# Side-chain swaps in a nanobody modelled against an Acidobacteriota acyl carrier protein

The target was an acyl carrier protein from Acidobacteriota.

Target sequence: MSNQELTERVRGIIAASQHLAPEKVTADSTFEELGIDSLDGINILFAVESEFNINIPDDAAQSIRSVRDVVDGIAKLLDQGQEGQAALRA

Starting nanobody, numbered sequentially along the chain: QVQLAESGGGLVQPGGSLRLSCSASGGSSRIAIMGWYRQAPGKQRELVASIIVRWDNSTNYADSVKGRFTISRDNVEKRVYLEMNNLKPEDTAVYYCNAQGQYSEYWGQGTQVTVSS

Predicted complex (target, then binder):
């Protein structure tokens, strides 16, 4: 999955969760700017984990402050899975 | 499954202090909120304090304990503490650790806190 595709899916999840038009959720939007409170942030993390079938480490979750932070975190986790698969086939 | 282990309860005189501890084990990476509830005989279980451990450590307190109780967490592990100061007879209850994930809620076995002369 390309980084652009991942970004678009994450933006969609956040926009749906927060009842925002997708155009208002940009890749560099901060959760503070979007009015996302602590409980909303947790629900977004749960939605992202379910969508991508991943487990975000707690230290990574605590570092998230923006849409880009979420995208970068997911990309790293998916890339680690791809590296493991490549190593097994090699 | 998540397992919660509480400690630190006991008997204390009015005005005294106690510190409760709760450790979560067995897959705690998805727990988002931890906290303490209490139940006195003949009363409903009520929230005492909670902390959003998986996000920004935002805390919430019952009005009856504000300024006297402090919830905190270990920086590394899923462990929370309740520091209880200036204890009153009305604080006498069984205190339960609680942990909440997306689709799950876990309770400890409870620890007795008794405030009496």
């Amino acid at each position: 999955m390309s980084n652009q595709e991942l970004t678009e899916r994450v933006r969609g999840i956040i926009a749906a969760s927060q009842h925002l038009a997708p155009e208002k959720v940009t890749a560099d939007s901060t959760f503070e700017e979007l009015g996302i409170d602590s409980l909303d942030g947790i629900n977004i993390l749960f939605a992202v984990e379910s969508e991508f079938n991943i487990n975000i480490p707690d230290d990574a979750a605590q570092s998230i402050r923006s849409v880009r932070d979420v995208v970068d975190g997911i990309a790293k986790l998916l890339d680690q899975g791809q590296e493991g698969q490549a190593a097994l086939r090699a | 499954q998540v397992q919660l282990a509480e400690s630190g309860g006991g008997l204390v005189q009015p005005g005294g202090s106690l510190r409760l501890s709760c450790s979560a084990s067995g897959g705690s990476s998805r727990i988002a909120i931890m906290g303490w509830y209490r139940q006195a005989p003949g009363k409903q279980r009520e929230l005492v304090a909670s902390i959003i451990v998986r996000w920004d450590n935002s805390t919430n307190y019952a009005d009856s304990v504000k300024g006297r109780f402090t919830i905190s967490r270990d920086n590394v592990e899923k462990r929370v503490y309740l520091e209880m100061n200036n204890l009153k007879p009305e604080d006498t209850a069984v205190y339960y650790c609680n942990a909440q994930g997306q689709y799950s809620e876990y309770w400890g076995q409870g620890t007795q806190v008794t405030v009496s002369s």

All structures and outcomes below come from computational prediction, and no affinity was measured.

## Step 1: I52->L/D56->F

In the binder's CDR2, I52 lay against target S38 and I42, and D56 hydrogen-bonded to target S38. The calculation favored the pair of swaps, and the variant became the incumbent.

L52 kept the same partners, while F56 spread across target S38, G41, I42 and L45. The pose shifted, bringing binder W55 against target F46 and E49. Binder R54 gained a hydrogen bond to target N55 but lost its links to target D58 and the I56 backbone, and binder V53 lost its backbone bond to target Q62. An aromatic ring probably suited this largely nonpolar helical surface better than a carboxylate, although neither swap was tested alone.

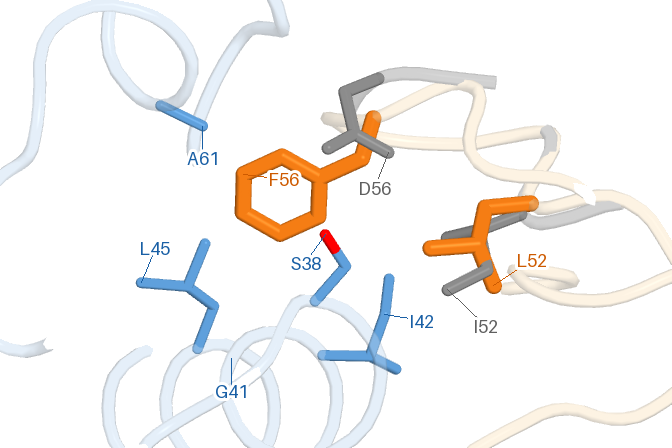
I52->L/D56->F near target S38, G41, I42, L45 and A61, with the old binder laid onto the new pose, old side chains in gray, new ones in orange and target residues in blue. The close-ups each come from a single predicted structure, whose polar contacts are dashed; the discussion ignores those that don't recur across predictions.

## Step 2: G101->D

G101, in the binder's CDR3, only grazed target F46. Aspartate here was disfavored by the calculation.

D101 made equally little contact, and binder S58 lost its hydrogen bond to target S38. Added negative charge may have been unwelcome near an acidic target, or the loop may have needed glycine's flexibility. The contacts did not settle the question.

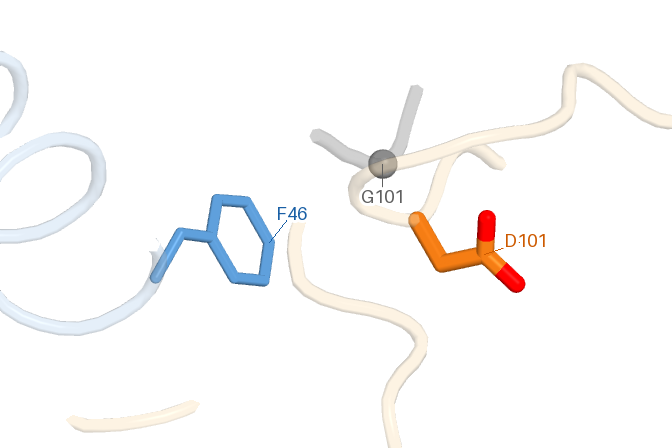
G101->D beside target F46.

## Step 3: R30->K/N57->V

In the incumbent, R30 of CDR1 brushed target F46, E49 and S50, while N57 of CDR2 had no consistent partner. This combination was strongly disfavored.

The variant could not be placed on the target with confidence. Lysine preserved the positive charge, whereas valine replaced a polar amide with a branched, nonpolar group, but this step alone could not separate their effects.

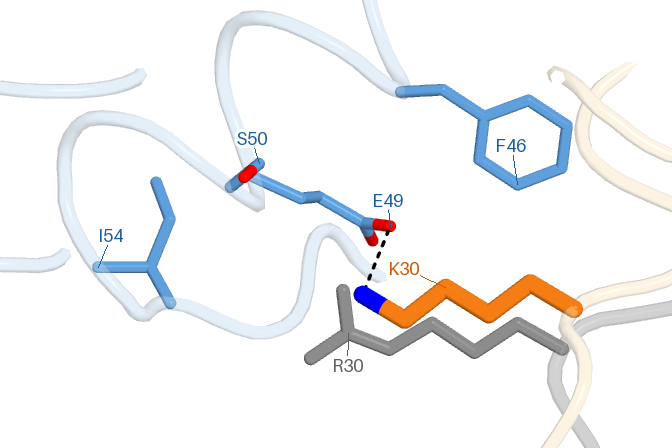
R30->K with target F46, E49, S50 and I54.

## Step 4: R54->L

Binder R54, in CDR2, formed a salt bridge with target E49 and a hydrogen bond with target N55. The calculation came down heavily against leucine.

No reliable pose emerged. Leucine can make neither interaction, which suggested that this incumbent depended on a polar anchor at that edge of the site.

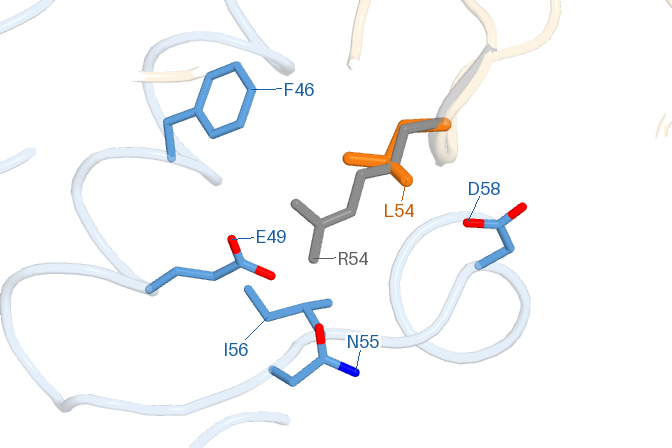
R54->L laid onto the earlier design's pose, with target F46, E49, N55, I56 and D58.

## Step 5: R30->K/R54->L

Both binder arginines were replaced together: R30, loosely touching target F46, E49 and S50, and R54, bonded to target E49 and N55. The double swap was also disfavored by a wide margin.

The placement remained uncertain. In this background, lysine at binder position 30 evidently did not make up for the loss of R54.

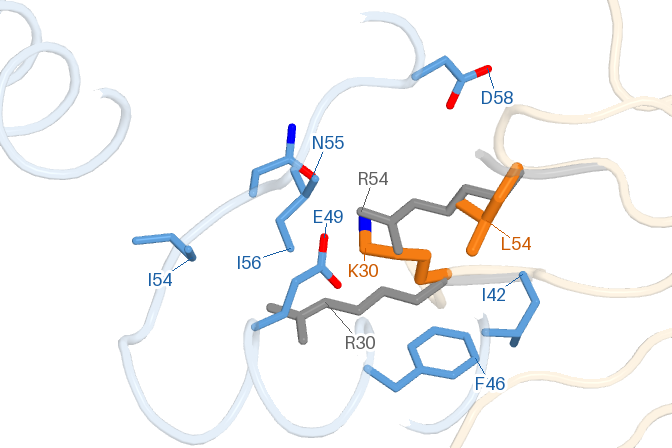
R30->K/R54->L laid onto the earlier design's pose, with target I42, F46, E49, I54, N55, I56 and D58.

## Step 6: N57->V

Binder N57, which lacked a stable contact with the target, was now changed alone. Valine was sharply disfavored by the calculation.

Confidence in the pose was lost, so this swap was sufficient to account for the result of step 3. Direct contacts offered no explanation. Asparagine tolerates backbone angles that valine resists, and it may have helped shape the CDR2 turn.

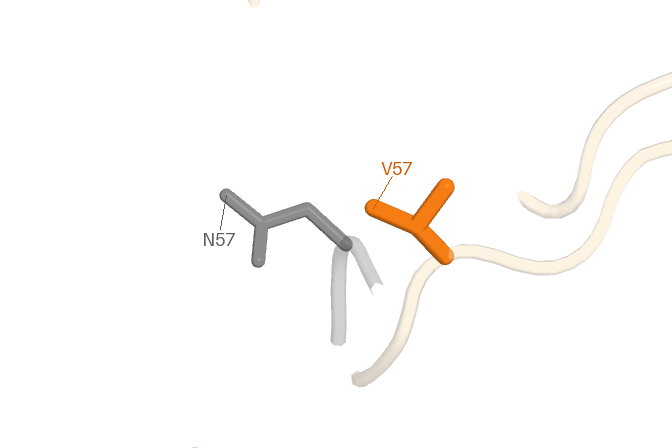
N57->V, with no target residue close enough to be drawn.

## Step 7: R30->K/S58->G

The swap at binder R30, on the fringe of target F46, E49 and S50, was paired with one at CDR2 residue S58, which hydrogen-bonded to target S38. This pair was favored by the calculation and was carried forward as the new incumbent.

K30 only skimmed target F46, and G58 had no persistent contact. The gains appeared elsewhere: binder R54 recovered its salt bridge to target D58 and its bond to the target I56 backbone, and binder F56 reached target A61. Binder W55 lost a backbone hydrogen bond to target D58. Glycine may have let CDR2 settle differently, but the benefit could not be assigned to either swap.

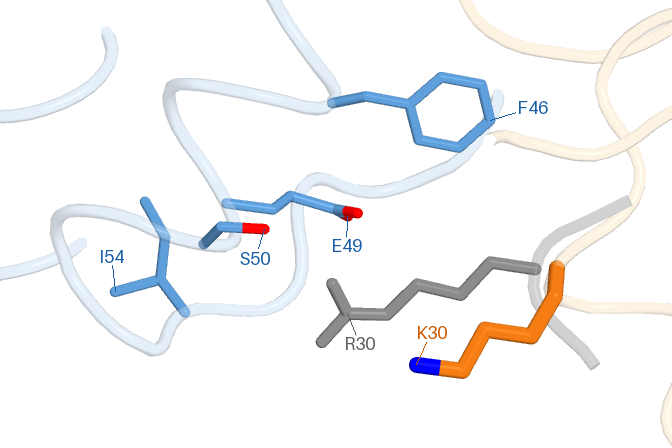
R30->K with target F46, E49, S50 and I54.

## Step 8: A32->I/R54->N

Binder A32, in CDR1, rested on target I42 and F46. Binder R54 now formed salt bridges with target E49 and D58 and hydrogen bonds with target N55 and the I56 backbone. The calculation strongly disfavored changing them to isoleucine and asparagine.

There was no dependable model of the complex. Isoleucine may have crowded a space sized for alanine, while asparagine lacked arginine's reach and charge. Either could have been responsible.

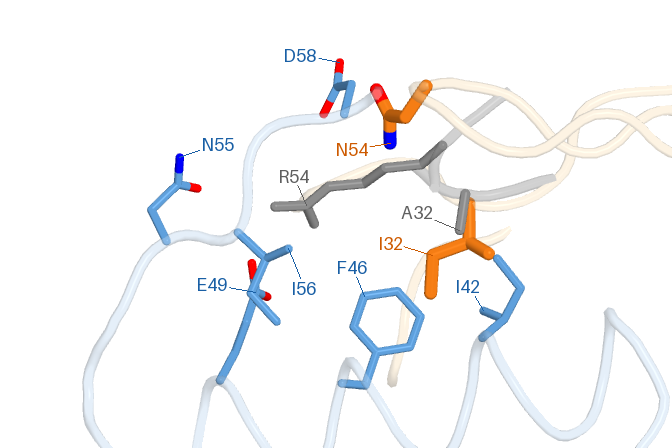
A32->I/R54->N laid onto the earlier design's pose, with target I42, F46, E49, N55, I56 and D58.

## Step 9: N57->G

In this incumbent, binder N57 made only glancing contact with target S38 and Q62. Removing its side chain was heavily disfavored.

A pose was still obtained, in which the G57 backbone hydrogen-bonded to target S38 and binder F56 no longer touched target A61. These small changes hardly explained so large a drop. Since both valine and glycine fared poorly, asparagine may have held the loop in a shape that neither could maintain.

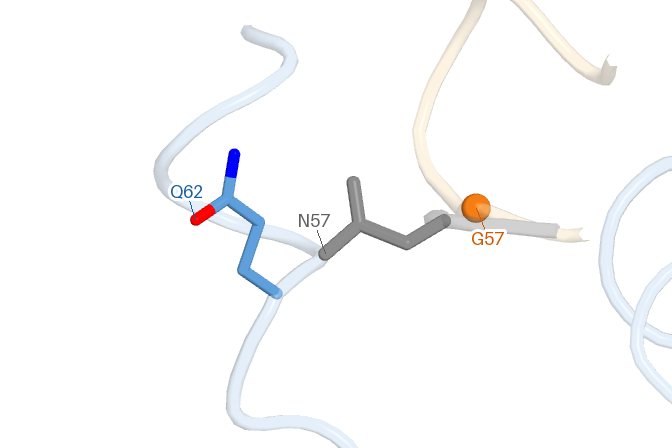
N57->G beside target Q62.

## Step 10: I33->E/F56->Q

Binder I33, in CDR1, lightly touched target L39, and binder F56 covered target S38, G41, I42, L45 and A61. By a large margin, the calculation disfavored this more polar pair.

The nanobody had no well-defined placement. Glutamine removed the ring from a nonpolar patch and glutamate put a charge near a leucine, so both plausibly contributed.

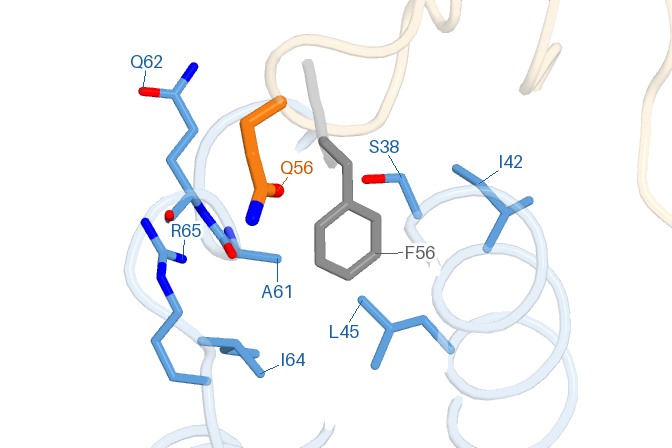
F56->Q laid onto the earlier design's pose, with target S38, I42, L45, A61, Q62, I64 and R65.

## Step 11: W55->R/Q102->S

Binder W55, in CDR2, nestled among target I42, L45, F46, E49, I56, D58 and A61, with hydrogen bonds to the backbone of the target's I56–D58 stretch. Q102, in the binder's CDR3, leaned on target F46. The variant was strongly disfavored by the calculation.

Its pose could not be trusted. Arginine was probably a poor substitute for an indole in this mostly hydrophobic pocket, despite the acidic residues nearby. The shorter serine may also have lost touch with target F46.

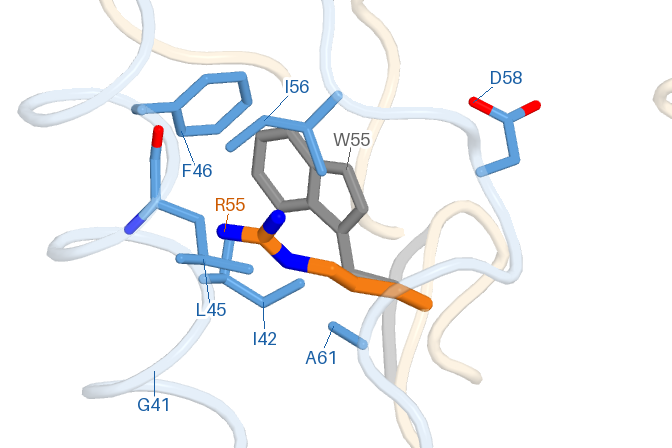
W55->R laid onto the earlier design's pose, with target G41, I42, L45, F46, I56, D58 and A61.

## Step 12: A32->I/Q102->W

Both swaps enlarged binder residues that met target F46, with A32 also touching target I42. The calculation weighed heavily against them.

No convincing placement was found. The extra bulk may have held the nanobody away from the target helix. A32->I had now appeared in two strongly disfavored variants, though never alone.

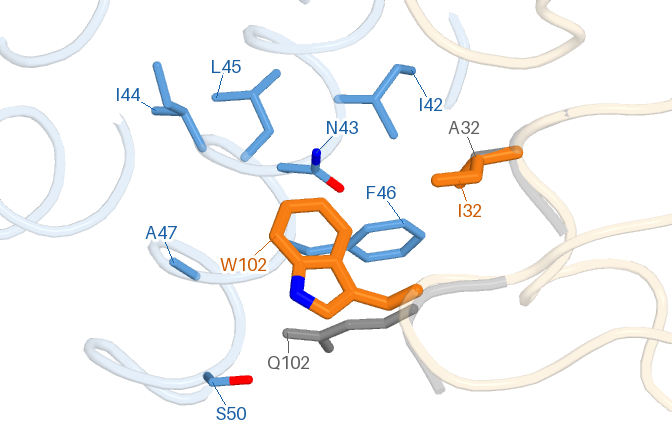
A32->I/Q102->W laid onto the earlier design's pose, with target I42, N43, I44, L45, F46, A47 and S50.

## Step 13: R54->L

This swap was repeated on the incumbent carrying K30 and G58, in which binder R54 engaged target E49, N55, D58 and the I56 backbone. Here leucine was favored by the calculation, and the variant took over as the incumbent.

L54 settled against target F46, while binder F56 lost contact with target A61. Binder K30 gained a hydrogen bond to the target I56 backbone and also engaged target E49 and N55, apparently assuming much of the arginine's role.

The variant differed from that of step 5 only by S58->G, so glycine made the difference in this background. It may have given CDR2 the freedom to accommodate the exchange of roles.

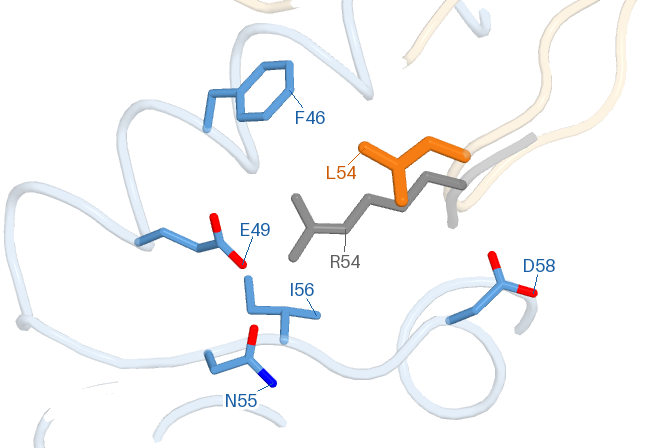
R54->L with target F46, E49, N55, I56 and D58.

## Step 14: W55->N/Q102->M

Binder W55 contacted target I42, L45, F46, E49, I56 and A61 and hydrogen-bonded to target D58 and the I56 backbone. Binder Q102 still lay on target F46. Replacing both was sharply disfavored.

The prediction gave no clear pose. Asparagine probably left much of the tryptophan pocket empty, although the effect of methionine was not isolated.

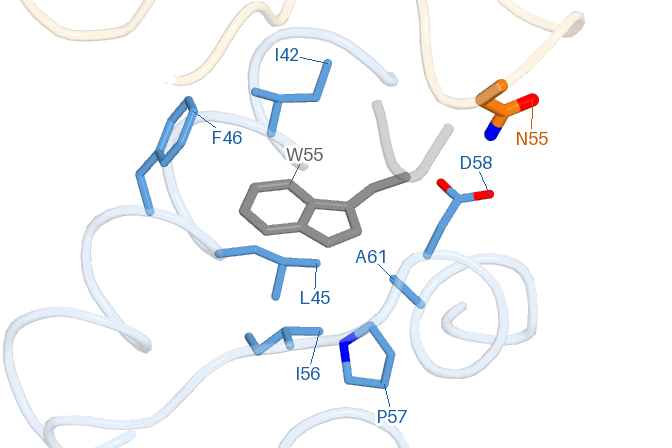
W55->N laid onto the earlier design's pose, with target I42, L45, F46, I56, P57, D58 and A61.

## Step 15: W55->F

Binder W55, with the same nonpolar contacts and hydrogen bonds, was exchanged alone for another aromatic residue. The calculation strongly disfavored phenylalanine.

The complex could no longer be modelled with confidence. Phenylalanine is smaller and lacks the indole NH, so the pocket probably called for tryptophan's size, its hydrogen bond to the target I56 backbone, or both.

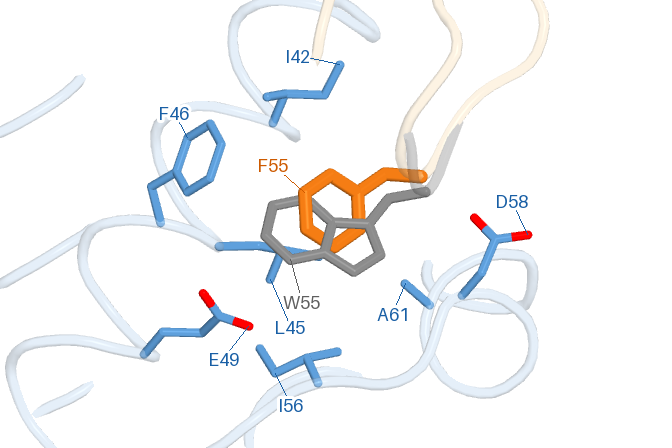
W55->F laid onto the earlier design's pose, with target I42, L45, F46, E49, I56, D58 and A61.

## Step 16: K30->W

Binder K30 lay along target F46, formed a salt bridge with target E49, and hydrogen-bonded to target N55 and the I56 backbone. Tryptophan was disfavored by the calculation, and by a wide margin.

The pose became indeterminate. With binder R54 already gone, this swap likely removed the remaining positive anchor at that edge, and a rigid, neutral ring could not replace it.

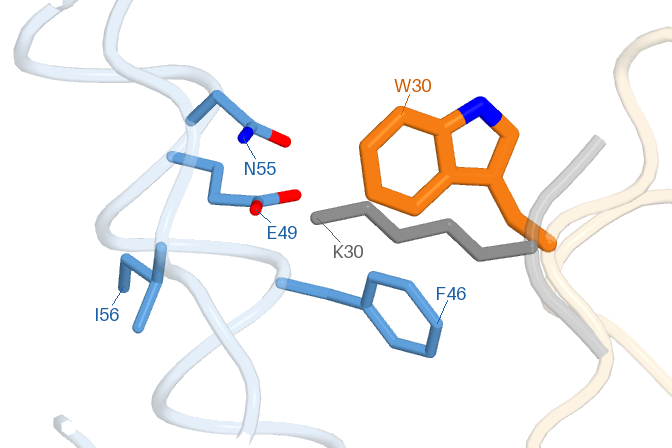
K30->W laid onto the earlier design's pose, with target F46, E49, N55 and I56.

## The final design and the target's preferences

The best design overall came from step 13 and carried R30->K/I52->L/R54->L/D56->F/S58->G. The calculation favored it greatly over the starting nanobody, although its predicted interface was only moderately confident.

Final sequence: QVQLAESGGGLVQPGGSLRLSCSASGGSSKIAIMGWYRQAPGKQRELVASILVLWFNGTNYADSVKGRFTISRDNVEKRVYLEMNNLKPEDTAVYYCNAQGQYSEYWGQGTQVTVSS

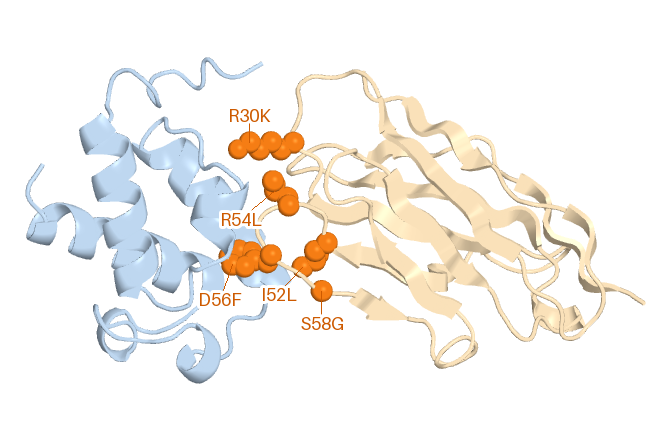
The whole final complex, with the target in pale blue, the binder in pale orange and side chains that differ from the start as orange spheres.

The predictions favored a hydrophobic CDR2 laid across the target's helical surface at I42, L45 and F46. Binder position 55 called for tryptophan, which combined broad packing with hydrogen bonding to the adjacent target loop. Around it, the favored design placed an aromatic ring at binder position 56 and leucines at 52 and 54, with binder A32, I33 and Q102 completing the contact.

At the polar edge, the predictions favored a long, positive side chain reaching target E49 and N55, supplied by binder R54 or K30. Leucine at 54 was favored only with both K30 and G58 present. Binder position 57 was best left as asparagine despite its sparse contacts.

The changes to avoid, according to the calculation, were replacing binder W55 or N57, removing the positive anchor without a substitute, and placing aspartate at binder position 101. Added bulk at binder positions 32 and 102 and polar residues at 33 and 56 were also disfavored, but only paired swaps supported those conclusions.